Step-by-step redesign of a nanobody against a DUF5666 domain-containing protein

The target is a DUF5666 domain-containing protein from Cyanophyceae, possibly one domain of the full protein: MIEVTGTIDKQDVGVGTWVIKATDGTVYELRQLPNDLKQKGLKAVVTGTVLEDAMSIAMVGPILSVTKAATL
The starting binder is a nanobody, numbered sequentially along the chain shown: QVQLQESGGGLVQAGGSLRLSCAASGSIYRINEMGWYRQAPGKEREFVATILSSGSTTYADSVKGRFTISRDNAKNTVYLQMNSLKPEDTAVYYCAVRARLRGGPGPYQAYWGQGTQVTVSS

This is the structural model for those sequences.
Amino acid sequence: MIEVTGTIDKQDVGVGTWVIKATDGTVYELRQLPNDLKQKGLKAVVTGTVLEDAMSIAMVGPILSVTKAATL
Amino acid sequence: QVQLQESGGGLVQAGGSLRLSCAASGSIYRINEMGWYRQAPGKEREFVATILSSGSTTYADSVKGRFTISRDNAKNTVYLQMNSLKPEDTAVYYCAVRARLRGGPGPYQAYWGQGTQVTVSS
């Protein structure tokens, strides 16, 4: 379980994928992001579990399954 | 760092076949996922196929039945066998991996190759 602070964005490669651009520079692909946080440029804190064995069609980076999220 | 080197691209007539290879090198601890993506002129990069370390695969609908992805974990190499090629398959093909480096705890990161041109003439 990790907490990531950063900026929400949408990657436009293919079908589009929501990501969080963390303050440390890491870009996480988000699974289960709440709909009210699906806004490009939104500053947020997300908490979740990194999925190491999941398939990533977007191939952005690590995949985070969100369990909690809040706007800043 | 991770370096990805694609090879096997070229010019082929429609209906023909090509096999792409991509070797990953560098201070790699483990490669979780390897995949192929392509970008035609004036279009966005699109997904082609991926394969997990478990052997599980996923393909874009446009290539199912014609393309086969495979990997050789001992060589850190992924392959794309492309059969029944069509002019619509013309693109730069990129290799990509999610890998964890030696000596670092962090999550798997994504790394991309420079691409190899595939041209299918009618």
Every structure and every verdict on binding below comes from computation; nothing was measured in the laboratory.

The first candidate carries the swap Gly35His in CDR1. It is predicted to bind far worse, so the starting design stays the incumbent. Gly35 has no side chain and makes only slight contact with the target's Met59. With histidine there, the model no longer settles on a trustworthy placement of the nanobody, so no new contacts can be read. A likely reason is size: a bulky ring replaces a single hydrogen close to the target.

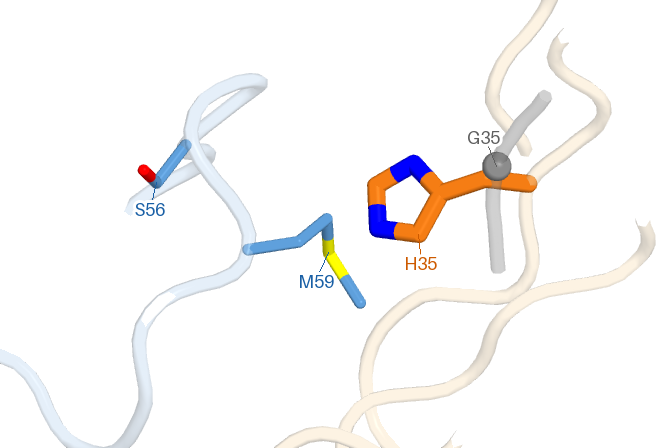
Gly35His in close-up, with the old side chain in gray, the new one in orange and the target's Ser56 and Met59 in blue. Each close-up shows one of several predicted models, with close polar atoms joined by dashes; the text goes by what most predictions agree on, which may be fewer bonds.

The next candidate combines Glu33Gly/Leu52Phe/Arg98Asn/Gln109Asn. Its predicted affinity is lower, and the incumbent is kept. In the incumbent, Glu33 in CDR1 lies against the target's Met55, Ser56 and Met59 and hydrogen-bonds to the backbone of Ser56. Leu52 in CDR2 touches Met55. Arg98 in CDR3 hydrogen-bonds to the backbone of Ala54 and rests on Ser56, Met59 and Gly61, while Gln109 only grazes Thr26 and Pro62. The candidate's pose is too uncertain to show what replaces these contacts. Glycine and asparagine offer less side chain than the residues they replace, which may contribute, but the swaps cannot be judged separately.

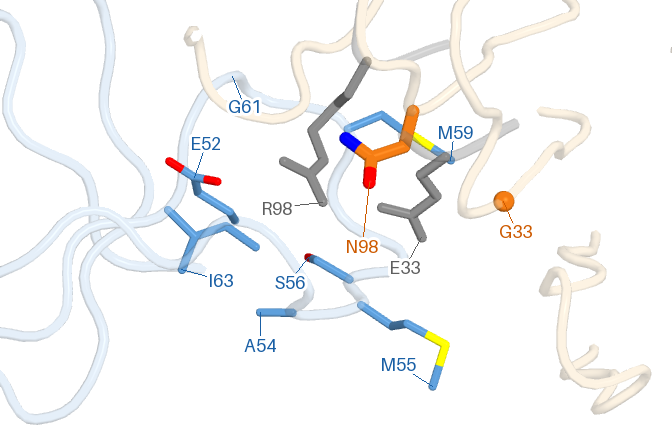
Arg98Asn and Glu33Gly in close-up, with the target's Glu52, Ala54, Met55, Ser56, Met59, Gly61 and Ile63.

Another combination follows: Glu33Tyr/Ser56Phe/Thr57Ile/Arg98Tyr. It is expected to reduce affinity severely, and the incumbent remains in place. Positions 33 and 98 are the contact residues just described; Ser56 and Thr57, both in CDR2, make only light contact with the target's Met55. The prediction again gives no dependable binding pose. Tyrosine lacks the negative charge of Glu33 and the positive charge of Arg98, and its ring has a different shape from either, so the hydrogen bonds at both positions may be hard to replace. Which swap does the most harm remains unknown.

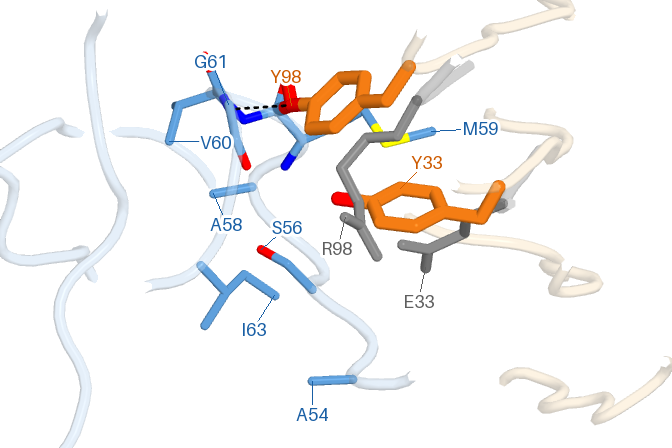
Arg98Tyr and Glu33Tyr in close-up, with the target's Ala54, Ser56, Ala58, Met59, Val60, Gly61 and Ile63.

Arg98His tests the CDR3 arginine by itself. The modelled interaction gets weaker, and the incumbent is retained. Arginine's long side chain both hydrogen-bonds to the target backbone at Ala54 and covers Ser56, Met59 and Gly61. Histidine is shorter and less reliably charged, so it probably cannot do both jobs. The model offers no firm placement for this variant, so that remains an inference.

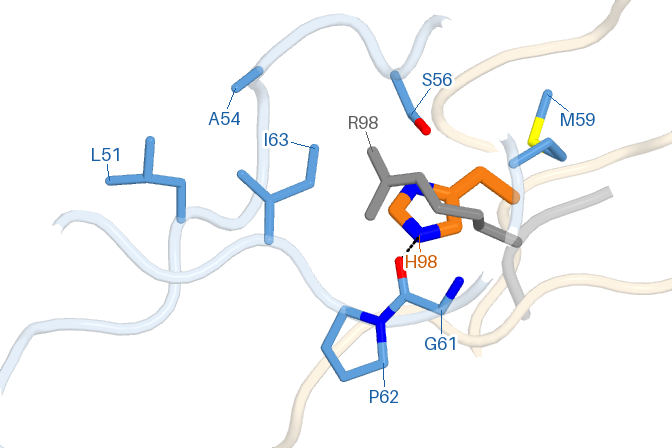
Arg98His in close-up, with the target's Leu51, Ala54, Ser56, Met59, Gly61, Pro62 and Ile63.

In CDR2, the next candidate makes the single swap Leu52Met. It is predicted to bind better and becomes the incumbent. Leu52 touches only Met55 of the target; Met52 keeps that contact and adds Asp53 and Ala54. Nearby, the binder's Thr50 also comes to rest on Met55. Methionine is hydrophobic like leucine but longer and more flexible, which plausibly lets it cover more of this loop.

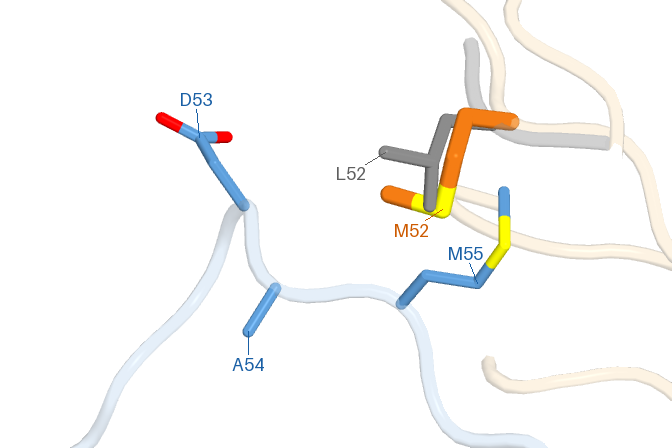
Leu52Met in close-up, with the target's Asp53, Ala54 and Met55.

Ala96Leu, in CDR3, is tried on the new incumbent. The swap is predicted to be strongly damaging and is not carried forward. Ala96 is a small residue resting against the target's Met59. Leucine is also hydrophobic, so lost polarity is not the issue; its extra bulk may not fit in this spot. No reliable pose emerges to show where the larger side chain would go.

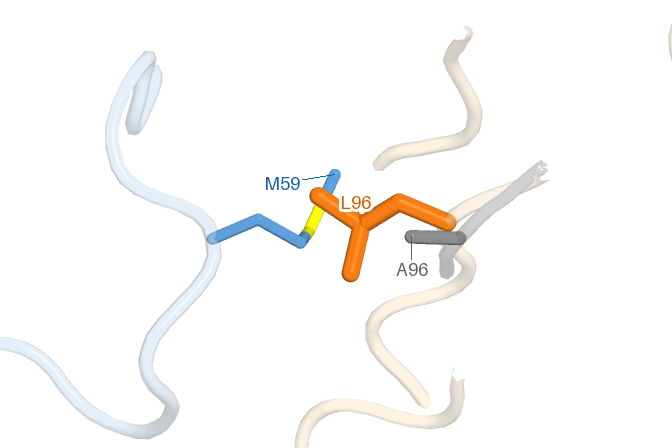
Ala96Leu in close-up, with the variant laid onto the earlier design's pose and the target's Met59 shown.

A four-part candidate follows: Thr50Met/Thr57Tyr/Arg98Tyr/Ala110Thr. Predicted affinity is much lower, and the Met52 design remains the incumbent. There, Thr50 touches the target's Met55, Thr57 lies close to it, and Ala110 in CDR3 sits against Met59 and Val60. Arg98 still hydrogen-bonds to the Ala54 backbone and now also reaches Ile63. The candidate has no pose firm enough to compare. Losing arginine's charge and length is a plausible contributor, given the result for Arg98His, but the other three swaps may matter too.

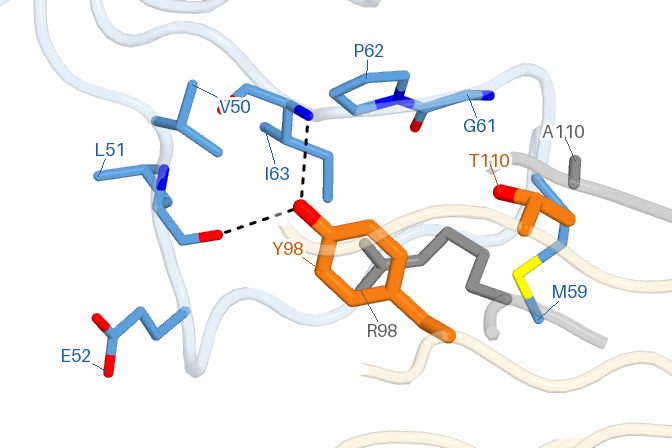
Arg98Tyr and Ala110Thr in close-up, with the target's Val50, Leu51, Glu52, Met59, Gly61, Pro62 and Ile63.

Glu33Gln changes one CDR1 residue. It is predicted to be advantageous, and the candidate becomes the incumbent. Gln33 keeps everything Glu33 had: contact with the target's Met55, Ser56 and Met59, and the hydrogen bond to the Ser56 backbone. Arg98 loses its contact with Ser56, so the contacts alone do not account for the gain. Glutamine is nearly the same size as glutamate but uncharged, and shedding a negative charge near the target's acidic Glu52 and Asp53 may help.

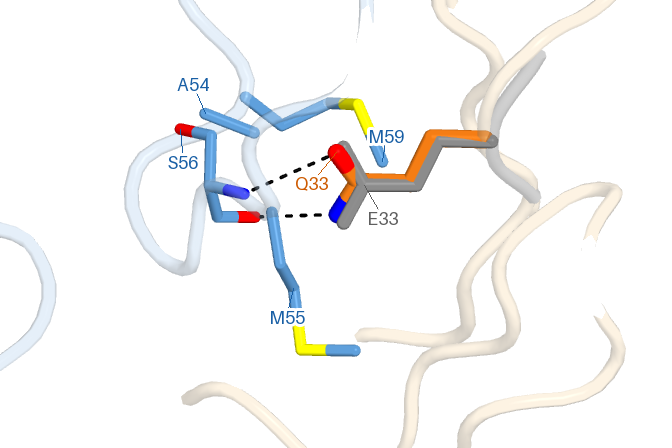
Glu33Gln in close-up, with the target's Ala54, Met55, Ser56 and Met59.

The same position is then changed again, with Gln33His. This candidate is expected to bind far worse, and Gln33 stays. Histidine can form hydrogen bonds too, but its ring is a different shape from glutamine's flexible chain, and it may not fit between Met55, Ser56 and Met59 in the same way. The prediction gives no settled pose with which to check this.

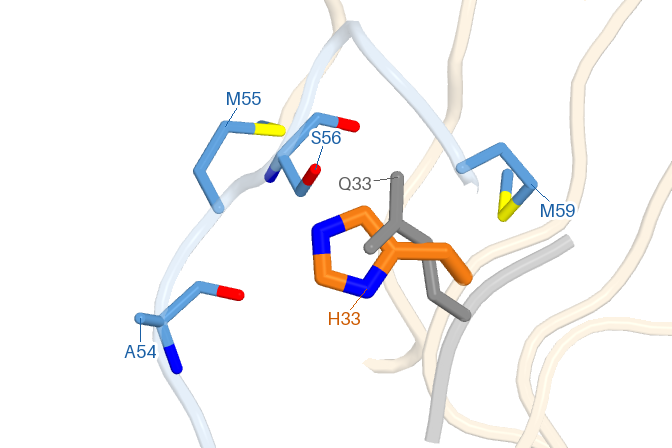
Gln33His in close-up, with the target's Ala54, Met55, Ser56 and Met59.

The next candidate pairs Thr57Ser in CDR2 with Gln109Asp in CDR3. Together they are expected to enhance affinity, and the pair is carried forward. The visible changes are small. Thr57 has no lasting contact in the incumbent, whereas Ser57 lightly touches the target's Met55. Gln109 lies loosely near Thr26, Gly61 and Pro62; Asp109 gives up Thr26 and comes near Val60 instead. Contacts this slight do not really explain the improvement, and the pair does not show which swap matters.

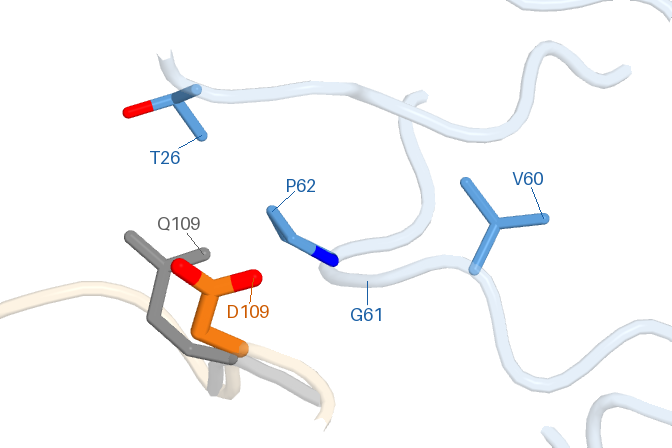
Gln109Asp in close-up, with the target's Thr26, Val60, Gly61 and Pro62.

Four swaps come together in Tyr29Phe/Ser56Asp/Tyr108Asn/Ala110Val. The modelled interaction gets stronger, and this candidate becomes the incumbent. Position 29 in CDR1 has no steady contact before or after, and position 56 only skims Met55 in both versions. In CDR3, Tyr108 rests on the target's Glu52; Asn108 does too, and adds a hydrogen bond to its backbone. Val110 keeps Ala110's contacts with Met59 and Val60 and adds Gly61, as suits a slightly larger hydrophobic side chain. Elsewhere, Asn32 gains contact with Glu52 and a hydrogen bond to Asp53, and Arg98 gains one to the Glu52 backbone. In exchange, Ala96 and Trp112 let go of Met59. The credit belongs to the set, since no swap is tested alone.

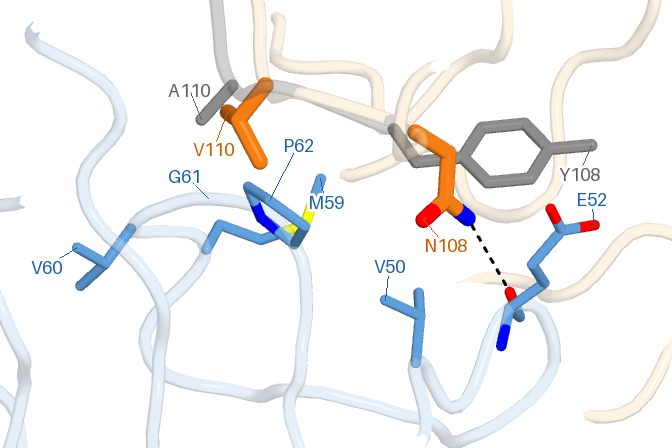
Ala110Val and Tyr108Asn in close-up, with the target's Val50, Glu52, Met59, Val60, Gly61 and Pro62.

Pro107Thr alters the CDR3 residue beside Asn108. Predicted affinity falls, and proline is kept. Pro107 lies on the target's Tyr28, Val50 and Pro62. Thr107 still meets Val50 and Pro62 but misses Tyr28, and neighbouring Asp109 loses its own contact with Pro62. Threonine is more polar than proline, which probably suits this largely nonpolar patch less well.

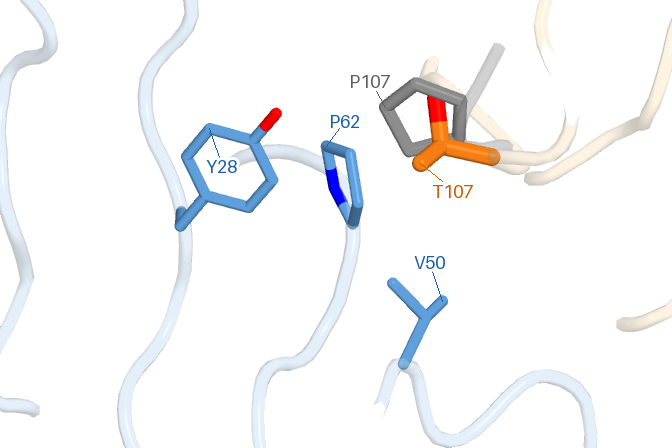
Pro107Thr in close-up, with the target's Tyr28, Val50 and Pro62.

Arg98Leu returns to the central CDR3 arginine. The swap is predicted to be severely damaging, and the incumbent holds. Arg98 now hydrogen-bonds to the backbones of Glu52 and Ala54 while covering Met59 and Ile63. Leu98 only brushes Met59, Gly61 and Pro62. The loss spreads: Asn32 parts from both Glu52 and Asp53, and Asn108 loses its hydrogen bond to the Glu52 backbone. Leucine's side chain has no charge and cannot hydrogen-bond, which likely explains much of the drop.

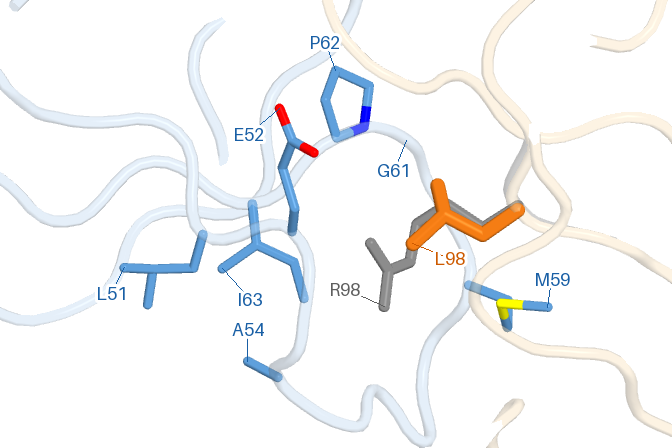
Arg98Leu in close-up, with the target's Leu51, Glu52, Ala54, Met59, Gly61, Pro62 and Ile63.

Val110Tyr puts a large aromatic residue near the end of CDR3. It is predicted to bind far worse and is set aside. Tyr110 still touches the target's Met59 and Gly61 but not Val60. Trp112 regains Met59, yet Gln33 and Arg98 both lose it, and Asn32 loses Glu52. Tyrosine is much larger than valine, and the extra bulk may disturb the neighbouring contacts.

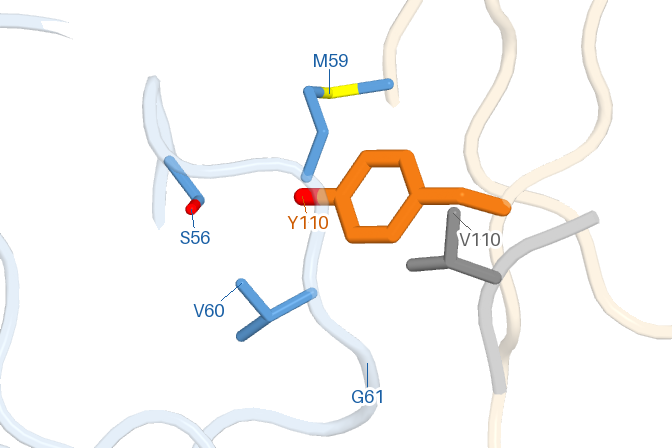
Val110Tyr in close-up, with the target's Ser56, Met59, Val60 and Gly61.

Arg98Asn is now tried as a single swap. The modelled interaction becomes much weaker, and arginine stays. Asn98 keeps Met59 but loses Ile63 and the hydrogen bonds to the backbones of Glu52 and Ala54. Asn32 again loses Glu52 and Asp53, and Met52 drops Ala54. Asparagine is polar and can hydrogen-bond, so polarity alone seems insufficient here; it is shorter than arginine and carries no charge.

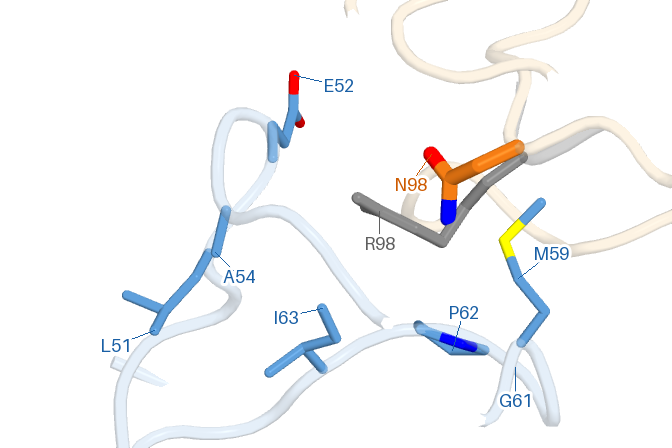
Arg98Asn in close-up, with the target's Leu51, Glu52, Ala54, Met59, Gly61, Pro62 and Ile63.

Asp109Phe exchanges a small acidic residue for a large aromatic one. It is predicted to bind worse, and Asp109 is retained. Asp109 rests on the target's Pro62, whereas Phe109 sits against Thr26. Around it, Arg98 trades its hydrogen bond to the Glu52 backbone for one to Gly61, Asn32 loses Glu52, and Gln33 loses Ser56. The greater bulk of phenylalanine may be what unsettles these neighbours.

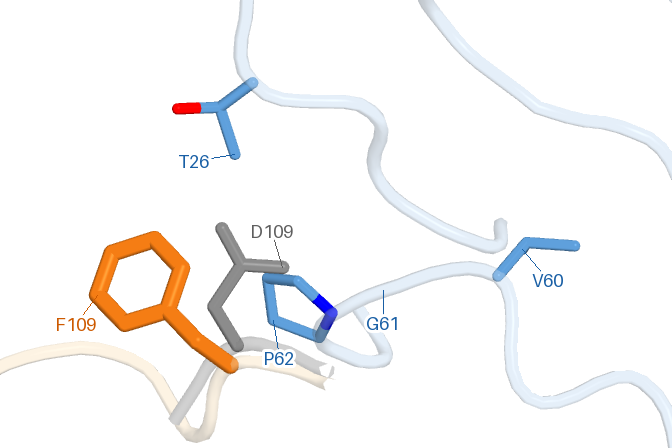
Asp109Phe in close-up, with the target's Thr26, Val60, Gly61 and Pro62.

The overall best is therefore the candidate that introduced Tyr29Phe/Ser56Asp/Tyr108Asn/Ala110Val on top of the earlier accepted swaps, and it is predicted to bind far better than the starting nanobody: QVQLQESGGGLVQAGGSLRLSCAASGSIFRINQMGWYRQAPGKEREFVATIMSSGDSTYADSVKGRFTISRDNAKNTVYLQMNSLKPEDTAVYYCAVRARLRGGPGPNDVYWGQGTQVTVSS

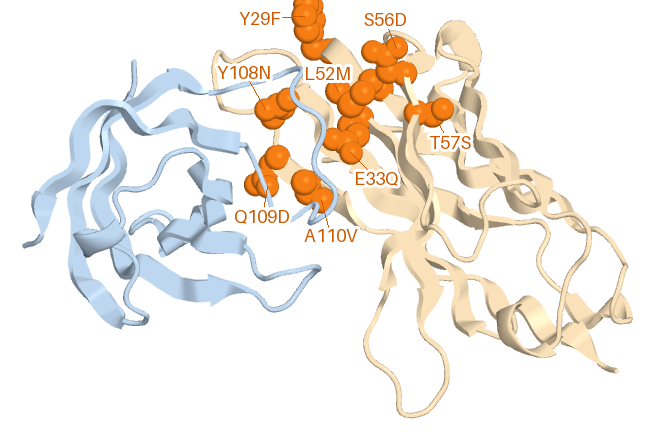
The whole final complex, with the target in pale blue, the binder in pale orange and the side chains that differ from the start as orange spheres.

What this target seems to want is a binder that follows its exposed loop from Glu52 to Pro62, combining hydrogen bonds to the backbone with snug nonpolar contact. The predictions most clearly favor arginine at position 98: histidine, leucine and asparagine all do worse as single swaps, and the combinations that remove arginine fare poorly too. A long, charged side chain that can hydrogen-bond appears to be needed there. Position 33 favors glutamine, which outperforms glutamate and, by a wide margin, histidine. At position 52, flexible methionine is preferred to leucine for covering the loop around Met55.

Close to Met59, size matters. Glycine at 35 and alanine at 96 are best left small, and tyrosine at 110 is strongly disfavored; valine there belongs to a successful set but is unproven alone. Proline at 107 suits the patch formed by Tyr28, Val50 and Pro62. Asparagine at 108 and aspartate at 109 also arrive in successful combinations, so their separate value is uncertain, though phenylalanine at 109 is predicted to be worse. In the final model, Arg30 and Arg100 form salt bridges with the target's Asp53 and Glu52. Neither was varied, but keeping positive charge opposite these acidic residues is sensible. The main things to avoid are replacing Arg98 and adding bulk where the binder sits close to Met59.